# Reading the interface of a minibinder for a protein adenylyltransferase

The starting design was an 89-residue helical minibinder, modelled against a protein adenylyltransferase. Every structure and outcome described here reflects what a structure prediction model made of the interface, and none was measured in a laboratory.

Target sequence: MIQKTNLNEVESIMKKLKESMAILRDKYNVKNLEIFGSYVRGEQKMRSDLDILVEFTETIDLFKYIELENYMGEILGVKVDLVMKDTLKPRIKDRILNEAIPV

Starting design: MNEEDIKIDIEEVVLNVVEVVKKLSEEEFEKLYDQMIKLAEKFKKYGNAEDLKKAEYQTIVFKELLKNDWKNADEELIQKAIEILRKLQ

The binder's second helix ran across the target. At one end, binder Leu32, Gln35, Met36 and Leu39 met a target helix bearing Leu62, Phe63, Tyr65 and Ile66. Further along, binder Lys42 paired with target Glu69 and Asp81, binder Phe43 lay against target Met84, and binder Tyr46 reached a group of aliphatic side chains. The first and third helices both touched target Phe63, while binder Asn48 and Asp51 rested on Thr87 in a target loop.

Each candidate was made from the best design so far and compared with it.

## 1. p.Asp51Ser

The p.Asp51Ser variant, modelled in complex with the target, seemed to bind about as well as the starting design. In the binder's third helix, serine rested against target Thr87 as aspartate had, although binder Asn16 lost touch with target Phe63. A negative charge at this position therefore appeared dispensable. The edit was not kept.

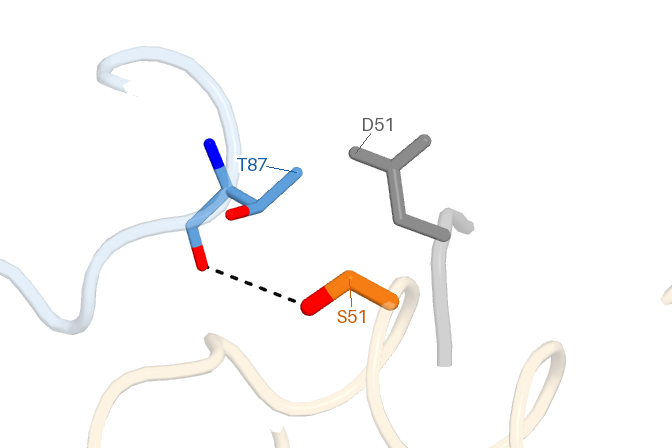
The p.Asp51Ser edit beside target Thr87, with the old side chain in gray, the new one in orange and the target residue in blue. These views use one predicted model apiece and draw its polar contacts as dashes; the discussion ignores those that don't recur across predictions.

## 2. p.Tyr46Glu

With p.Tyr46Glu, the predicted association with the target deteriorated. Binder Tyr46 had nestled among target Val83, Leu88, Ile92 and Ile96, its backbone hydrogen-bonded to that of target Lys89. The variant could not be placed reliably, so its contacts were unknown. A carboxylate is costly to strip of water and probably suited these hydrophobic neighbours poorly. Tyrosine stayed.

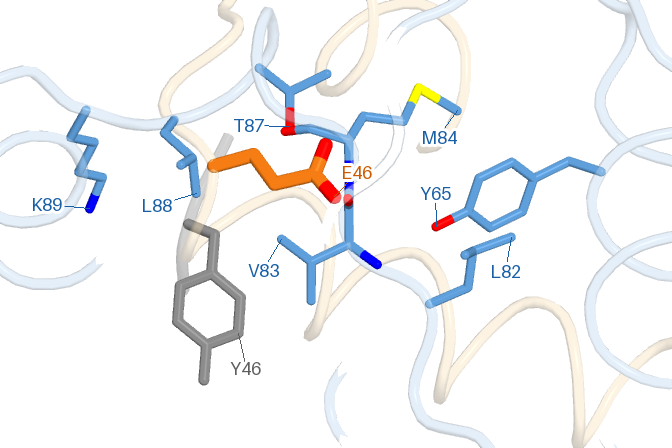
The p.Tyr46Glu variant laid onto the earlier pose, near target Val83, Leu88 and Lys89.

## 3. p.Asn16Met + p.Phe43Tyr

Variant p.Asn16Met + p.Phe43Tyr showed a loss in computed affinity. Binder Asn16, in the first helix, had touched target Phe63, and binder Phe43, in the second, had lain against target Met84. No dependable binding arrangement emerged for the pair. Tyrosine's added hydroxyl may have been awkward beside a nonpolar side chain, but either edit could have been responsible. Both were dropped.

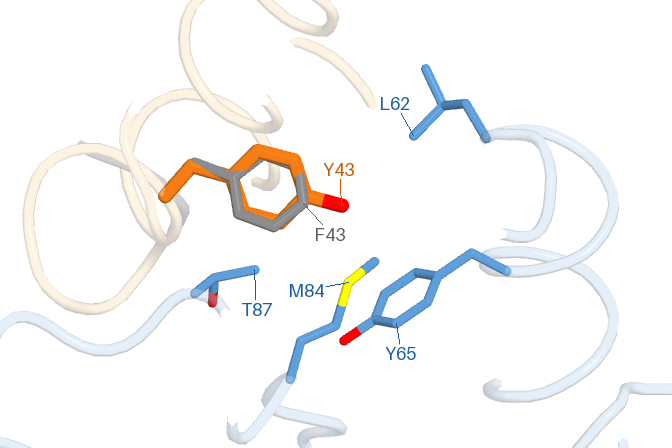
The p.Phe43Tyr edit, superimposed on the earlier pose, with target Leu62, Tyr65, Met84 and Thr87.

## 4. p.Val20Ile + p.Tyr46Leu

Carrying p.Val20Ile + p.Tyr46Leu, the binder was predicted to bind more weakly than the best design so far. Binder Val20 had met target Phe63, while binder Tyr46 had spanned the aliphatic group around target Leu88. The model was unsure where the variant sat. Leucine is hydrophobic but lacks tyrosine's reach and flat ring, which may have mattered, although the extra bulk at binder position 20 could also have contributed. Neither edit was kept.

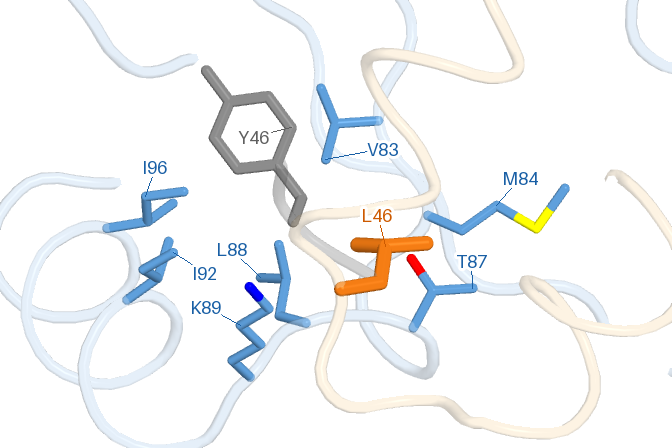
The p.Tyr46Leu edit laid onto the earlier pose, among target Val83, Leu88, Ile92 and Ile96.

## 5. p.Lys45Asp + p.Asn48Glu

The p.Lys45Asp + p.Asn48Glu variant, modelled with the target, was seemingly no different as a binder. Binder Lys45 had only grazed target Lys89 and Ile92, and aspartate stayed at the fringe of that lysine without forming a salt bridge. In the binder's loop, Glu48 gave up the packing and backbone hydrogen bond that Asn48 had made with target Thr87.

Binder Leu52 gained contact with target Met84 and Thr87, whereas binder Phe43 left target Met84, and binder Asn16 and Phe62 left target Phe63. Binder Asp51 also neared the like-charged target Asp86. Gains and losses may have cancelled, and the starting design remained the reference.

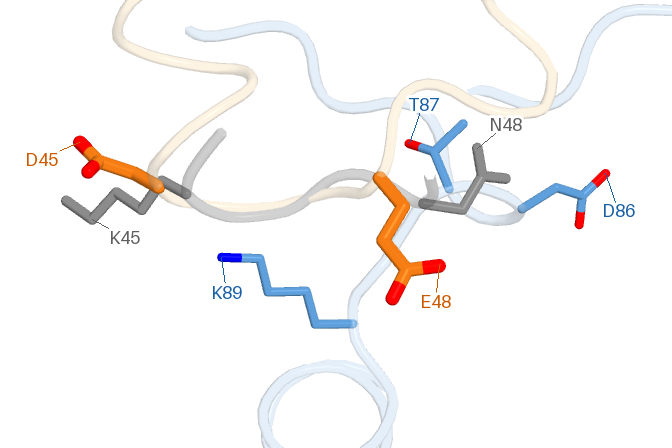
The p.Lys45Asp + p.Asn48Glu edits with target Asp86, Thr87 and Lys89.

## 6. p.Gln35Ile

With p.Gln35Ile, the modelled association weakened. In the second helix, binder Gln35 had done two jobs, leaning on target Ile66 and hydrogen-bonding to target Asn70. The variant's placement was uncertain. Isoleucine offers a nonpolar surface but no side-chain hydrogen bond, so losing the amide was a plausible cause. Glutamine was retained.

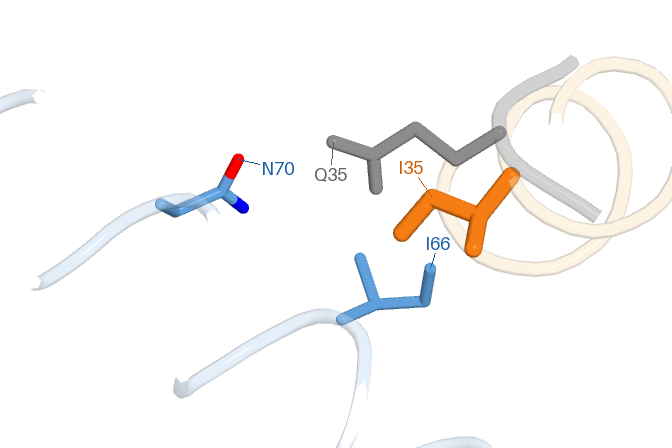
The p.Gln35Ile edit beside target Ile66 and Asn70.

## 7. p.Lys42Arg

Variant p.Lys42Arg showed a large gain in predicted affinity. In the binder's second helix, arginine preserved lysine's salt bridges to target Glu69 and Asp81 and its hydrogen bond to the backbone of target Leu82. It also packed against target Asp81, though it came near the positive charge of target Lys79.

Nearby, binder Asn48 exchanged its backbone-to-backbone bond with target Thr87 for side-chain hydrogen bonds to that residue and to the backbone of target Met84. Binder Lys44 lost its backbone bond to target Lys89. Arginine's broad, flat guanidinium group can donate hydrogen bonds in several directions, which probably suited this cluster of oxygen atoms. The candidate became the best design so far.

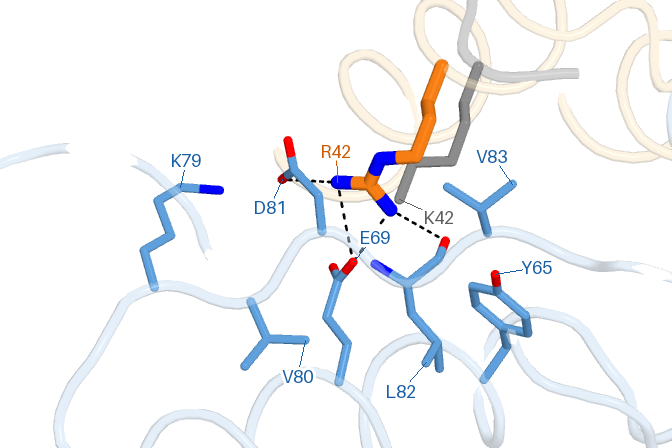
The p.Lys42Arg edit among target Glu69, Lys79, Asp81 and Leu82.

## 8. p.Phe62Tyr

Carrying p.Phe62Tyr, the binder was expected to bind far more weakly than the best design so far. Binder Phe62, in the third helix, had lain against target Phe63, and the variant yielded no trustworthy complex. Since the edit added only a hydroxyl, one inference was that this spot lacked the room or the hydrogen-bond partner for it. The edit was discarded.

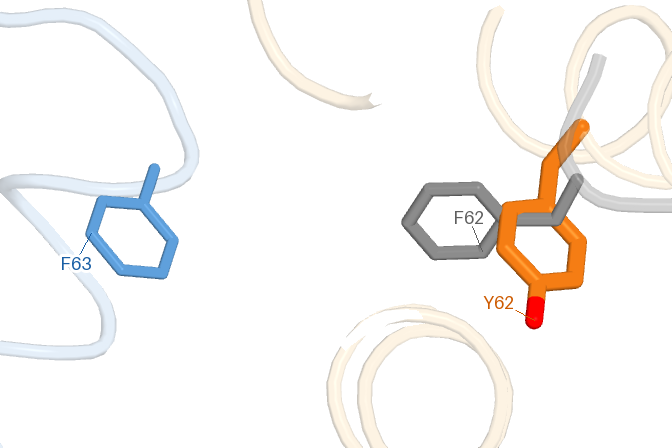
The p.Phe62Tyr edit next to target Phe63.

## 9. p.Lys54Val

The p.Lys54Val variant, modelled in complex with the target, appeared to be a much weaker binder. In the best design so far, binder Lys54 reached from the third helix to target Leu62. With valine, the model settled on no clear arrangement. A short, beta-branched residue might have lost that reach or destabilized the helix, though the contact alone hardly explained so large a drop. Lysine stayed.

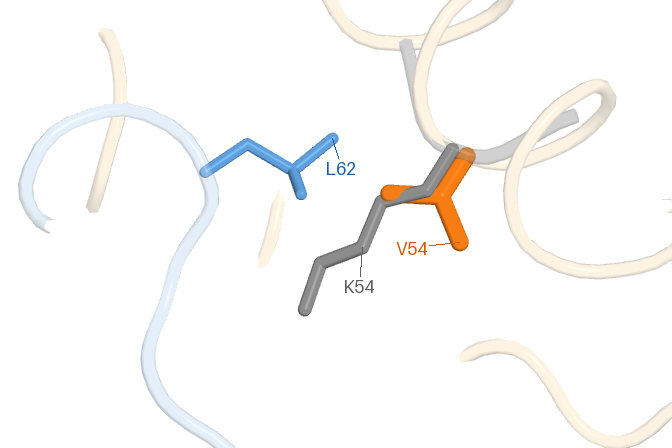
The p.Lys54Val variant superimposed on the earlier pose, beside target Leu62.

## 10. p.Arg42Tyr + p.Tyr46Ile

With p.Arg42Tyr + p.Tyr46Ile, the predicted association deteriorated sharply. The first edit removed the binder charge that had paired with target Glu69 and Asp81, and the second removed the ring that had met target Val83, Leu88, Ile92 and Ile96. The variant could not be positioned with confidence. Either loss could have been costly, and their shares could not be separated. Neither edit was carried forward.

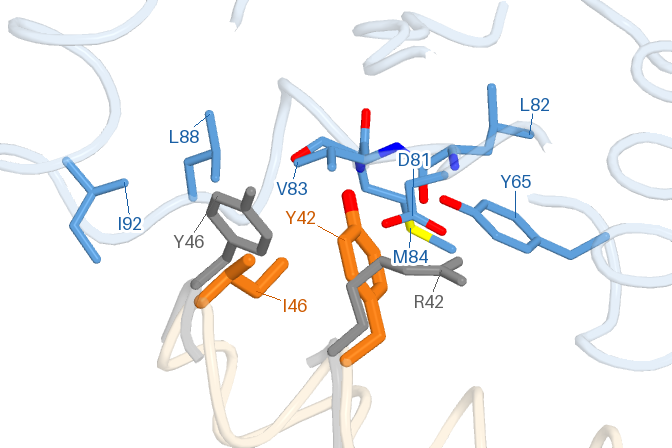
The p.Arg42Tyr + p.Tyr46Ile variant laid onto the earlier pose, with target Asp81, Val83, Leu88 and Ile92.

## 11. p.Gly47Tyr + p.Asp51Val

Variant p.Gly47Tyr + p.Asp51Val showed a large loss in computed affinity. Binder Gly47, in the loop, had scarcely met the target, whereas tyrosine lay against target Val83, Met84, Thr87 and Leu88 and hydrogen-bonded to the Met84 backbone. Binder Val51 still touched target Thr87 but lacked aspartate's hydrogen bond to it and its contact with target Met84.

Elsewhere, binder Phe43 and Lys44 gained contacts, but binder Asn16 left target Phe63, and binder Arg42 and Asn48 lost their bonds to the target backbone at Leu82 and Met84, respectively. The pair may have bought new packing at the expense of well-placed polar interactions, or strained a loop that needed glycine's flexibility. Both edits were dropped.

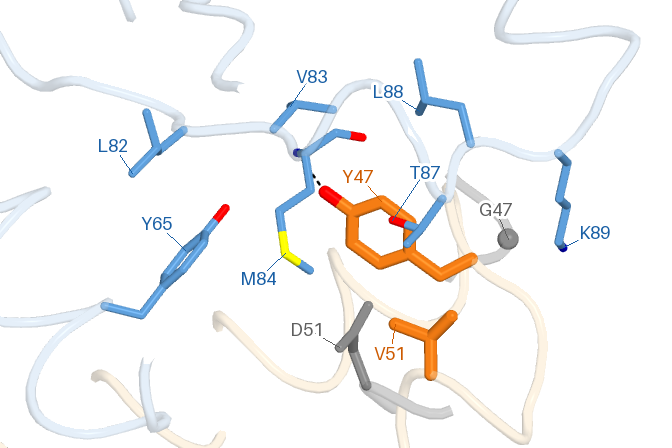
The p.Gly47Tyr + p.Asp51Val edits with target Val83, Met84, Thr87 and Leu88.

## 12. p.Leu32Tyr + p.Asn48Gly

Carrying p.Leu32Tyr + p.Asn48Gly, the binder was predicted to bind more strongly than the best design so far. In the second helix, binder Leu32 had touched target Phe63 and Ile66, while tyrosine here met only the latter. In the loop, binder Gly48 replaced asparagine's side-chain interactions with a backbone-to-backbone hydrogen bond to target Thr87.

Binder Lys44 regained its backbone bond to target Lys89. Meanwhile, binder Asp51 lost its hydrogen bond to target Thr87, and binder Lys54 and Gln58 drew away from target Leu62 and Phe63, respectively. Glycine may have let the two loops meet more comfortably, but the contacts gave no clear explanation, and neither edit was tested alone. Both were carried forward.

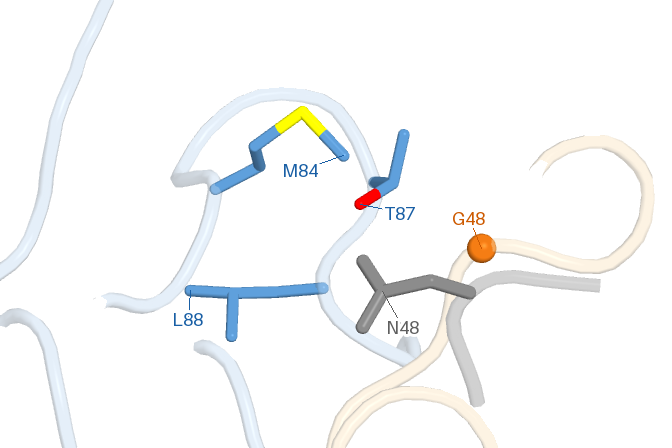
The p.Asn48Gly edit beside target Met84, Thr87 and Leu88.

## 13. p.Leu39Ala

The p.Leu39Ala variant, modelled with the target, was seemingly a far weaker binder. Binder Leu39 had fitted against Leu62, Tyr65 and Ile66 on the target helix, and alanine made no consistent contact. Binder Met36 also lost target Phe63, and binder Arg42 lost target Val83. New contacts from binder Phe43 and Gln58 apparently could not make up for a gap in the hydrophobic packing. Leucine was retained.

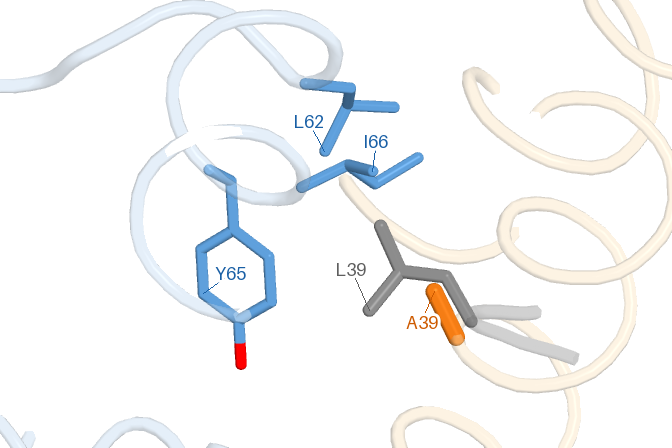
The p.Leu39Ala edit facing target Leu62, Tyr65 and Ile66.

## 14. p.Phe43Lys

With p.Phe43Lys, the computed association fell steeply. Binder Phe43 had bridged Leu62 on the target helix and Met84 on a target strand. The variant's position on the target was unreliable. Lysine probably fitted poorly because it put a flexible, charged chain where a rigid ring had covered nonpolar surface. The edit was not kept.

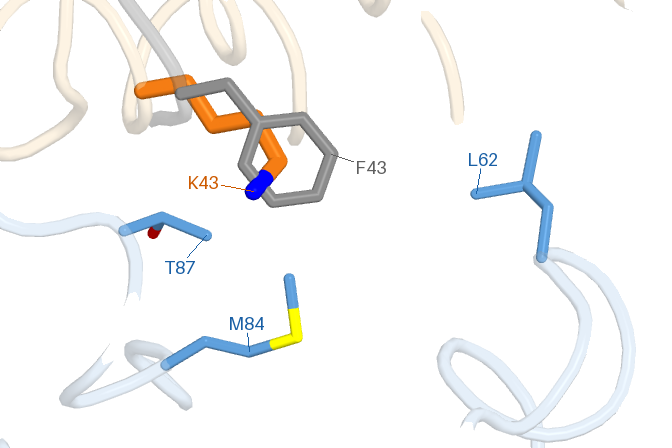
The p.Phe43Lys edit with target Leu62, Met84 and Thr87.

## 15. p.Val20Asn

Variant p.Val20Asn showed a gain in predicted affinity. In the binder's first helix, asparagine lay against target Phe63 as valine had, and the differences appeared in its neighbours. Binder Val21 now met that ring, while binder Asn16 left it and hydrogen-bonded to target Asp61. A small adjustment of the helix against the target may therefore have produced the benefit. This candidate became the best design so far.

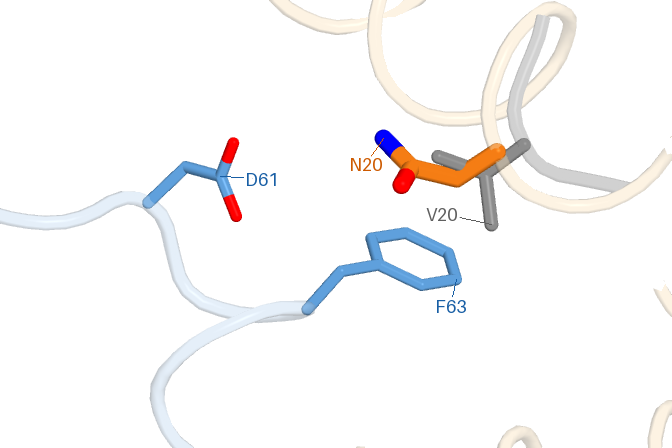
The p.Val20Asn edit near target Asp61 and Phe63.

## 16. p.Lys45Met

Carrying p.Lys45Met, the binder was expected to bind much like the best design so far. Methionine, like lysine, only brushed target Lys89 and Ile92 from the end of the binder's second helix. Removing the charge probably mattered little because the side chain was so loosely engaged. The edit was not adopted.

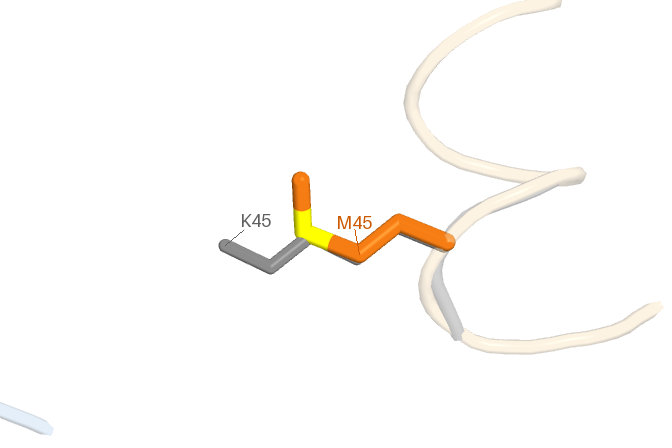
The p.Lys45Met edit, with no target residue close enough to be drawn.

## 17. p.Lys45Trp

The p.Lys45Trp variant, modelled in complex with the target, seemed about unchanged as a binder. Where binder Lys45 had skimmed target Lys89 and Ile92, tryptophan formed a hydrogen bond to target Lys89 through its backbone. The large ring found no packing partner, consistent with a side chain directed away from the interface. Lysine stayed.

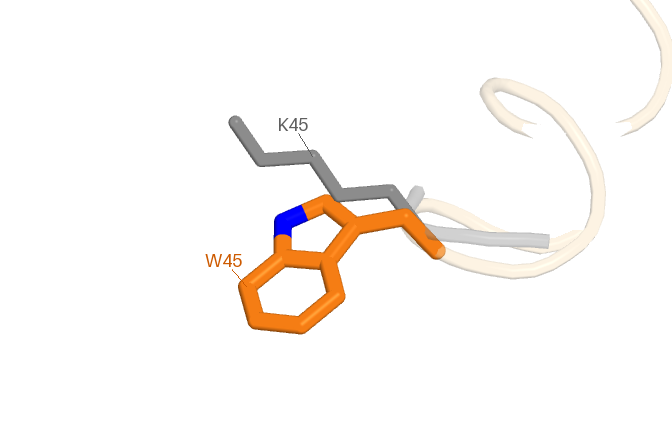
The p.Lys45Trp edit, with no target residue near enough to appear.

## The final design

The best design overall combined p.Val20Asn + p.Leu32Tyr + p.Lys42Arg + p.Asn48Gly. It was predicted to bind far more strongly than the starting design, and its interface was modelled with confidence.

Final sequence: MNEEDIKIDIEEVVLNVVENVKKLSEEEFEKYYDQMIKLAERFKKYGGAEDLKKAEYQTIVFKELLKNDWKNADEELIQKAIEILRKLQ

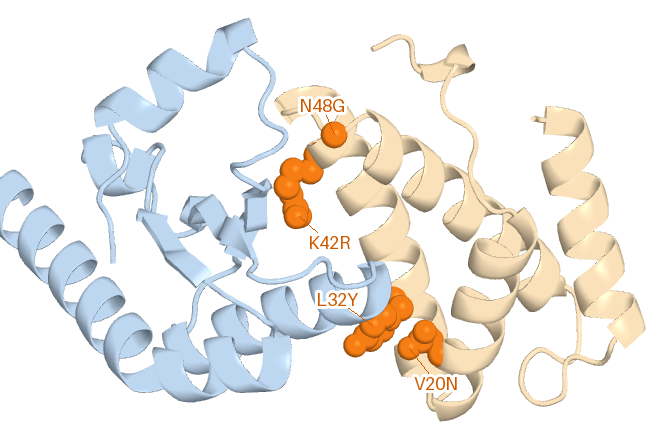
The whole final complex, with the target in pale blue, the binder in pale orange and the side chains that differ from the start as orange spheres.

## What this target wants from a binder

The predictions favored close hydrophobic packing over the target helix. Binder Met36 and Leu39 covered its nonpolar face, binder Phe43 linked target Leu62 to Met84, and binder Phe62 met target Phe63. Shrinking binder Leu39, charging position 43 or adding a hydroxyl at position 62 each brought a large predicted loss. The long side chain of binder Lys54 was also preferred to valine, for less clear reasons.

At binder position 46, they favored tyrosine, which in the final complex lay among target Phe36, Val83, Leu88, Ile92 and Ile96. Every candidate that replaced it fared worse, although only glutamate was tried alone.

Among the polar contacts, the predictions favored arginine over lysine at binder position 42, facing target Glu69, Asp81 and the Leu82 backbone. They also preferred glutamine to isoleucine at binder position 35, beside target Asn70, and asparagine to valine at binder position 20, beside target Phe63.

Along target Thr87 to Lys89, they favored backbone hydrogen bonds and a binder loop with small residues. That evidence came from paired edits: binder Gly48 was favored together with Tyr32, and binder Tyr47 was disfavored together with Val51. Binder position 45 accepted very different side chains with little predicted effect, making it the most permissive of the sites examined.